Client: The target is a death-on-curing family toxin from a type II toxin-antitoxin system of Gammaproteobacteria: MGNQDGLNDVFLIAAKYAMAIGTAHAFSDANKRTGLAVCLEYLSLNDFEIERDNEKLADAMVDLVLGELPEEWFADILYALWLEEQKTS

The starting design is a 77-residue minibinder: SREEEERRALEGFLASLGVTLAVLLHIGKGHPEAQRQIIALAERKAEIAKDPKVDKDAVSDAFVREAFAILREAKRQ

Backbone model:
Amino acid sequence: MGNQDGLNDVFLIAAKYAMAIGTAHAFSDANKRTGLAVCLEYLSLNDFEIERDNEKLADAMVDLVLGELPEEWFADILYALWLEEQKTS
Amino acid sequence: SREEEERRALEGFLASLGVTLAVLLHIGKGHPEAQRQIIALAERKAEIAKDPKVDKDAVSDAFVREAFAILREAKRQ
Repeated sequence: MGNQDGLNDVFLIAAKYAMAIGTAHAFSDANKRTGLAVCLEYLSLNDFEIERDNEKLADAMVDLVLGELPEEWFADILYALWLEEQKTS
Repeated sequence: SREEEERRALEGFLASLGVTLAVLLHIGKGHPEAQRQIIALAERKAEIAKDPKVDKDAVSDAFVREAFAILREAKRQ
């Protein structure tokens, strides 16, 4: 069995951290901000730098926390954004 | 009331901080000195956040930034 899912594992793990923190039993939008920050810093730690100030990502984070976007789809968004940033360097 | 809102804000911050700390310790698995530093950092941030006039979003931002600086340094070893 091939093991080519390591890259997908990193982005999915980052999405799971975003979700876990974003839905903590706190009553403020700060949870979303913190969850996204940890998600992006975890990706950066693993050599996948994505710019924080991305409106599409901010909108996706809202949908993720509301349960309207699956974690797997959020991970796909993260990966697509990283790929776009590779085209500019 | 204002006192109830301040209590709820602190409770929400501390709950979020606890989950965030757990995630950071998981990321820091294999680096016990870094984990100890992040725990101490979280305790300091929790103490700072007790002041209702403190900007808790700024405290959270600083915690994440400083925690990942610790993690990044640990991985450079």

Where do they meet?

Consultant: The binder's helix 1 lies against target Y17, I21, A24, N31 and T34. Its helix 3 follows a helical stretch of the target from R33 to L45. All structures and binding effects here are computed, not measured.

Client: Does editing the binder with V23→F + K75→V sacrifice binding strength?

Consultant: Yes, predicted strength drops sharply. In helix 1, F23 keeps valine's contacts with target Y17 and I21 and adds A20, but binder H26 loses its hydrogen bond to Y17. In helix 3, V75 gives up lysine's contact with target L45. Either edit could be responsible.

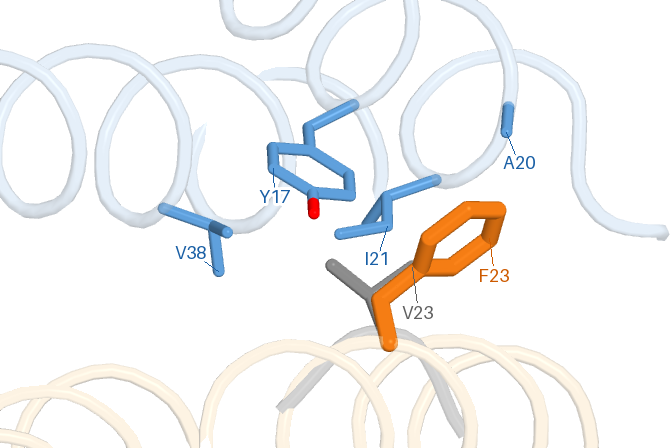
V23→F beside target Y17, A20 and I21, with the old side chain gray, the new one orange and target residues blue. These views use one predicted model apiece and draw its polar contacts as dashes; some don't hold up in repeat predictions, and the text doesn't count them.

Client: Should S16→L be considered a downgrade from the start?

Consultant: No, it is a predicted upgrade and becomes the working design. Serine in helix 1 hydrogen-bonds to target N31, whereas leucine rests against A30, N31 and T34. Covering that broader patch probably outweighs one hydrogen bond, for which water competes.

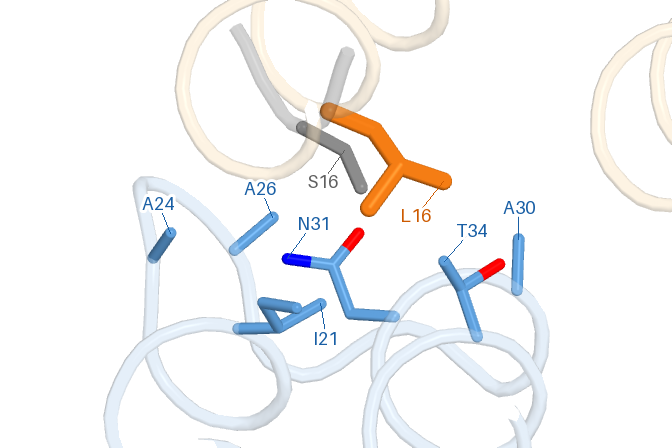
S16→L near target A30, N31 and T34.

Client: How does T20→V + I27→W affect the thermodynamic favourability of binding?

Consultant: It goes down steeply in the prediction, and the binder has no reliable placement. Beforehand, these helix 1 residues lie against the target, T20 on I21 and I27 on Y17 and Y42. Tryptophan may be too bulky there, though no dependable contacts can confirm it.

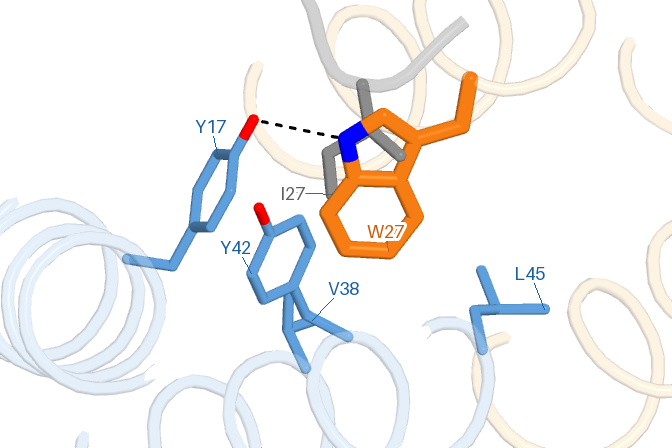
I27→W with target Y17, V38, Y42 and L45.

Client: Does F68→L give the target a stronger partner?

Consultant: No, a much weaker one is predicted. From helix 3, phenylalanine spans target V38, E41 and Y42, while leucine reaches only E41. Binder S60 also loses its hydrogen bond to target T34, and binder V64 shifts off target V38. Hydrophobicity alone seems unable to replace the ring's shape.

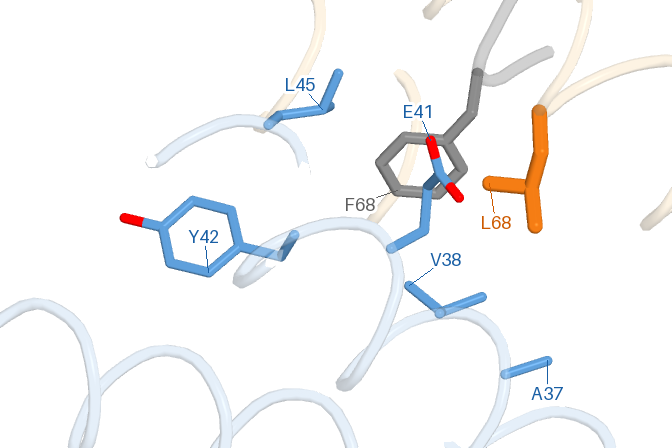
F68→L against target V38, E41 and Y42.

Client: Does D61→Q + F68→V + K75→E tend to improve or spoil binding?

Consultant: It is expected to spoil it badly. Q61 trades a salt bridge with target R33 for a hydrogen bond to T34. V68 touches target E41 and L45 but loses V38 and Y42, and E75 lets go of L45. Losing the ring again is a plausible cause, but all three edits may contribute.

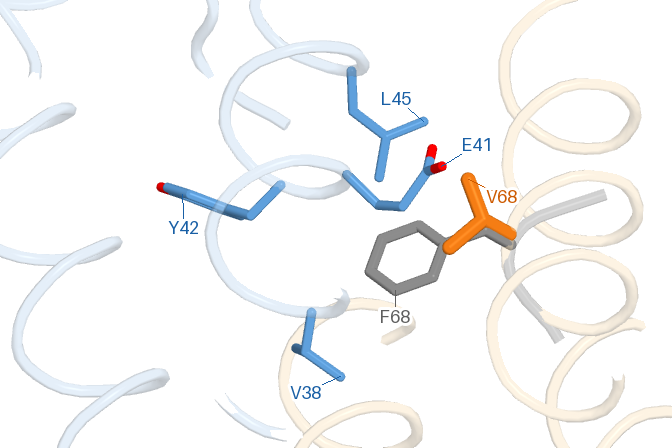
F68→V among target V38, E41, Y42 and L45.

Client: Does R72→T sacrifice binding strength?

Consultant: No, predicted strength is about preserved, and the working design keeps R72. This helix 3 arginine makes a salt bridge with target E41, hydrogen-bonds to S44 and leans on L45, while threonine only grazes L45. Those polar links may barely repay the cost of shedding water and immobilising a long side chain.

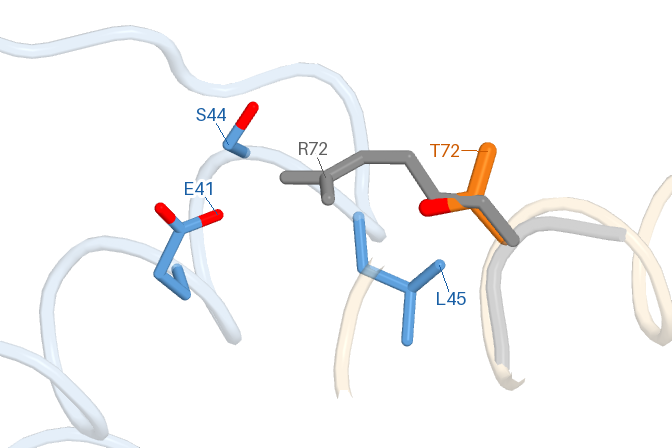
R72→T near target E41, S44 and L45.

Client: Is V23→W a downgrade from the working design?

Consultant: Yes, a large predicted downgrade. Like phenylalanine, tryptophan adds target A20 to valine's contacts with Y17 and I21. Here the edit stands alone, which suggests that a big ring fits poorly despite touching more.

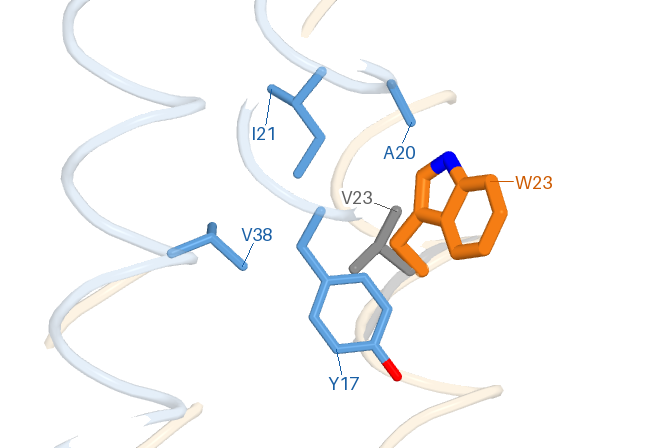
V23→W beside target Y17, A20 and I21.

Client: What happens to the favourability of binding with V19→T + T20→V + S60→F?

Consultant: Computed favourability goes down. T19 still meets target I21 and A24, V20 still meets I21, and F60 replaces a hydrogen bond to target T34 with packing. These contacts reveal no clear culprit. Since this design holds its place with V20, W27 looks the likelier source of the earlier disruption.

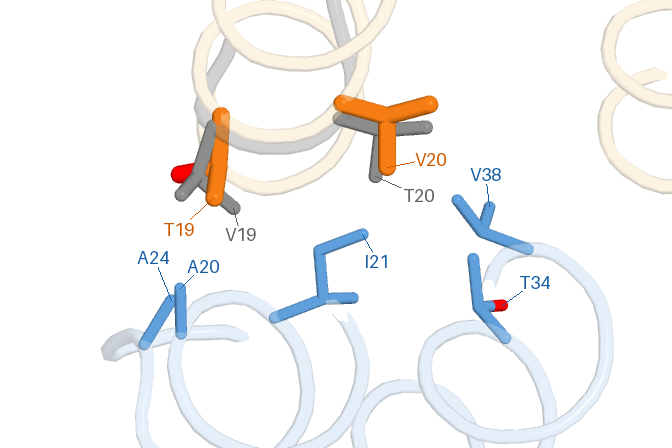
V19→T + T20→V near target I21, A24 and T34.

Client: Does V19→A + H31→N make a stronger partner for the target?

Consultant: Yes, a stronger one is predicted, and both edits join L16 in the working design. Alanine only brushes target I21 and A24, where valine sits firmly. Binder position 31, in a loop, has no lasting target contact before or after. The contacts don't explain the gain.

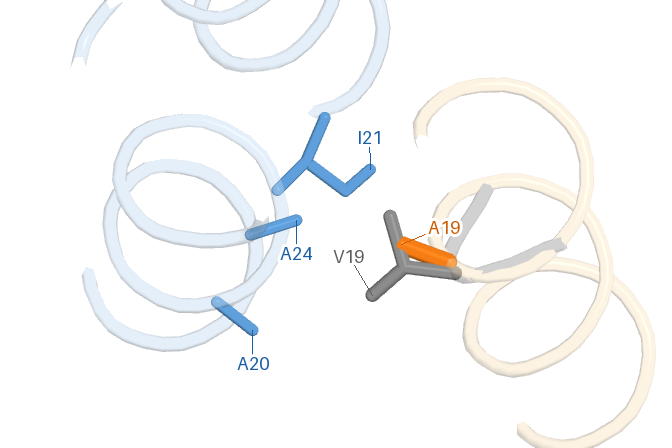
V19→A beside target A20, I21 and A24.

Client: Does L16→G + D61→N + F68→W improve binding or spoil it?

Consultant: It severely spoils predicted binding, leaving no trustworthy arrangement of the complex. The edits replace the leucine on target A30, N31 and T34, the charge paired with R33, and the ring on V38, E41 and Y42. Glycine may also loosen helix 1, but the effects can't be separated.

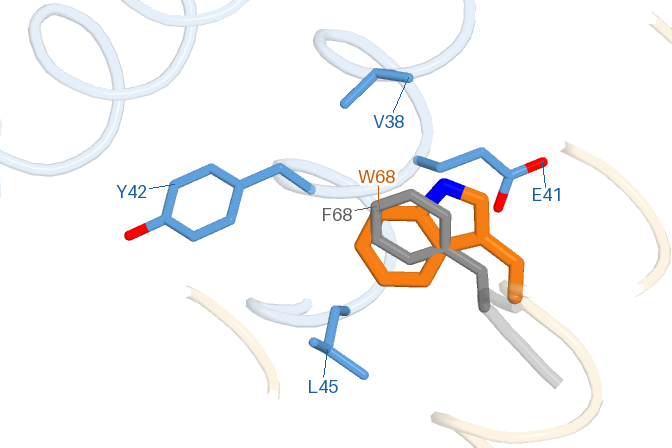
F68→W with target V38, E41, Y42 and L45.

Client: Is binding strength sacrificed by G12→E + H26→D + S60→M?

Consultant: No, predicted strength improves, and the working design takes all three. E12 skims target H25, where glycine has no stable contact. D26 keeps histidine's hydrogen bond to target Y17 and also nestles against it. M60 packs against target T34 instead of hydrogen-bonding to it. Closer fit on either helix could help, though no edit is isolated.

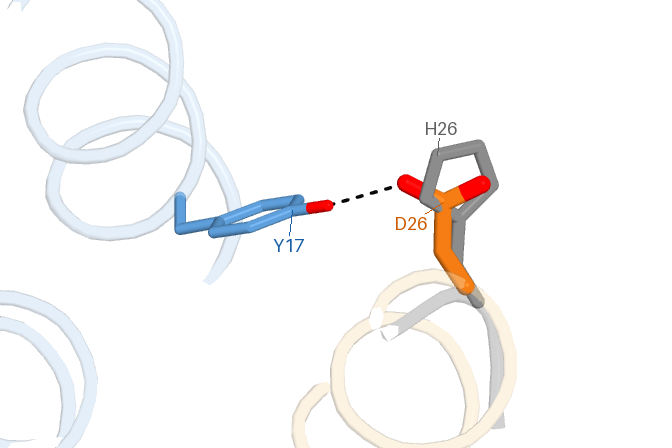
H26→D beside target Y17.

Client: Should D61→N alone count as a downgrade?

Consultant: No, it is predicted to be essentially a lateral move, so D61 stays. Neutral asparagine loses the salt bridge to target R33, and binder D57 stops packing against that arginine. As with binder R72, a charge pair seems to contribute little.

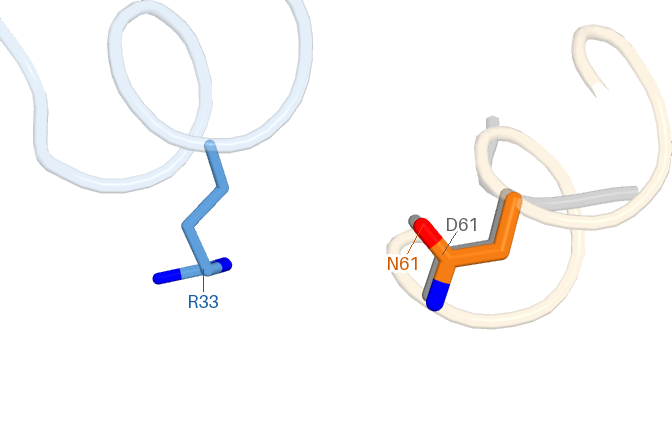
D61→N near target R33.

Client: How is the favourability of binding affected by E12→D + I27→F + F68→W?

Consultant: It falls a long way in the prediction. D12 gains a hydrogen bond to target H25, F27 leaves target Y17 for L45 while keeping Y42, and W68 adds L45. Binder D26 and K75 lose their packing on target Y17 and L45, respectively. Two enlarged side chains may be crowding one patch.

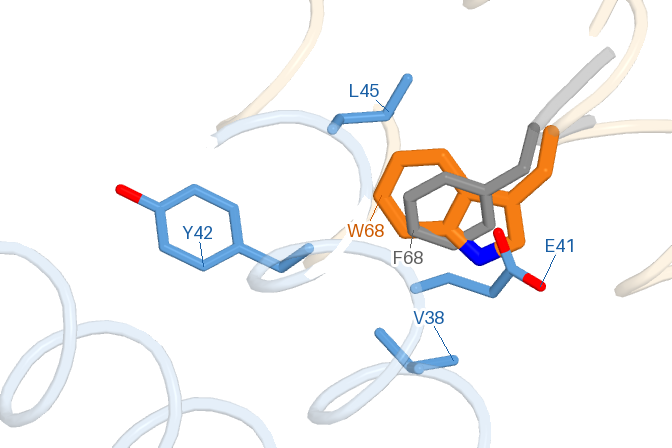
F68→W among target V38, E41, Y42 and L45.

Client: Does the target get a stronger partner from D26→A + M60→L + L71→V?

Consultant: No, a weaker one is expected. Alanine cannot keep aspartate's hydrogen bond to target Y17 and hardly reaches it. L60 still covers target T34, and V71 in helix 3 meets target L45 more fully than leucine does. The lost hold on Y17 is a reasonable but unproven explanation.

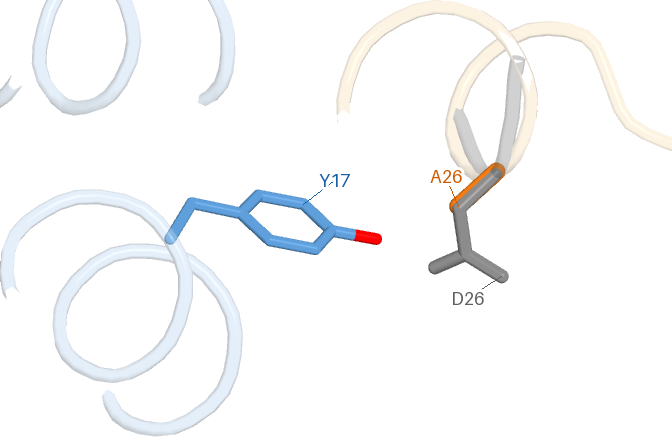
D26→A beside target Y17.

Client: Does D26→E + F68→W + K75→Q tend to help or spoil binding?

Consultant: It is predicted to spoil it greatly. E26 keeps the charge but loses the hydrogen bond to target Y17, hinting that geometry matters. W68 gains a hydrogen bond to target E41 and contact with L45, but leaves V38. Q75 still touches target L45, without lysine's hydrogen bond to its backbone. The blame may be shared.

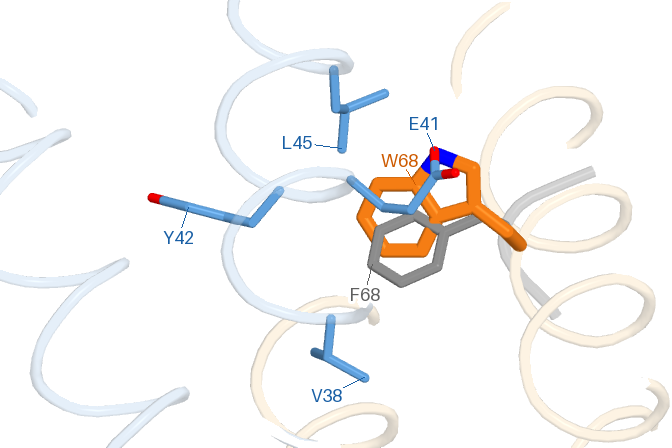
F68→W near target V38, E41, Y42 and L45.

Client: Does D26→N + V64→Y + F68→P cost binding strength?

Consultant: Yes, the predicted loss is large, and no credible bound position emerges. The original residues hold target Y17, V38, E41 and Y42. Proline removes the ring and may kink helix 3, while tyrosine may overfill valine's place against target V38.

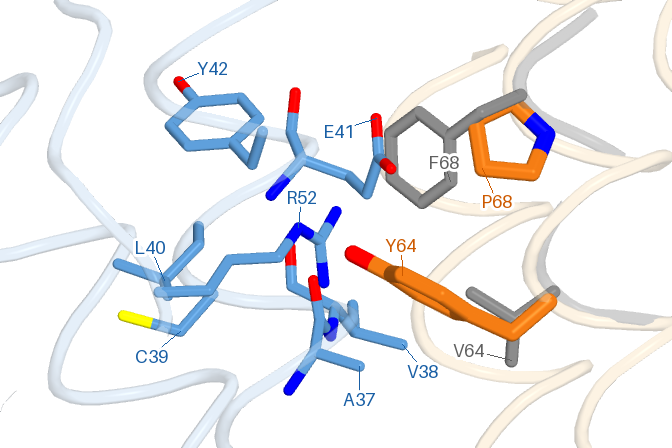
V64→Y + F68→P laid onto the working design's pose, near target V38, E41 and Y42.

Client: Is T20→D + F68→Y a downgrade?

Consultant: Yes, a steep one by prediction, with the binder's placement left uncertain. Aspartate would put a charge where threonine meets target I21 and T34. Tyrosine adds a hydroxyl to the ring lying on target V38, E41 and Y42. Burying either polar group could be costly.

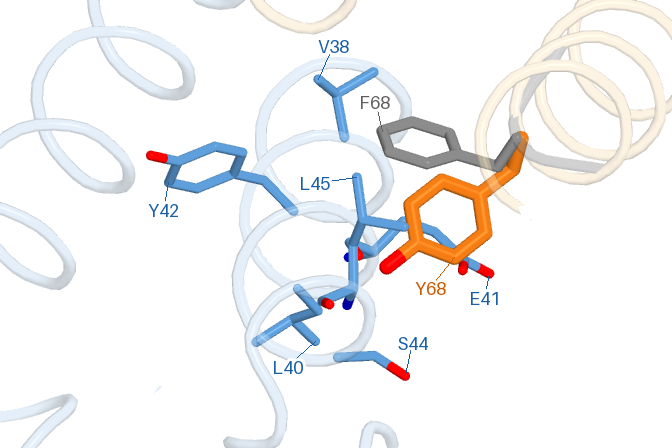
F68→Y laid onto the working design's pose, near target V38, E41 and Y42.

Client: Which design is best overall?

Consultant: The one carrying G12→E + S16→L + V19→A + H26→D + H31→N + S60→M. It has a confidently modelled interface and is predicted to bind far better than the start: SREEEERRALEEFLALLGATLAVLLDIGKGNPEAQRQIIALAERKAEIAKDPKVDKDAVMDAFVREAFAILREAKRQ

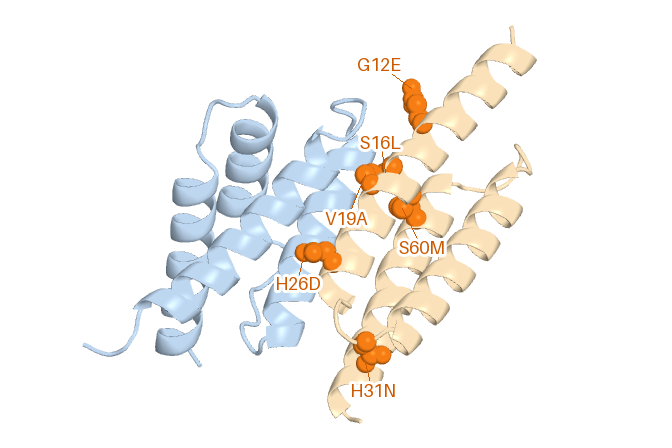
The final complex, with the target pale blue, the binder pale orange and side chains that differ from the start as orange spheres.

Client: What does this target want from a binder?

Consultant: The predictions favour closely fitted hydrophobic side chains on two helices. The clearest cases are leucine at 16, over target A30, N31 and T34, and phenylalanine at 68, across V38, E41 and Y42. They also favour compact valine at 23, against target Y17 and I21.

Combined edits give more tentative support to binder A19, T20, I27, M60 and V64, and to aspartate at 26 hydrogen-bonding to target Y17. The salt bridges from binder D61 and R72 each look dispensable.

The predictions argue against big rings at 23 and probably 27, and against replacing F68, since every design that does so fares far worse.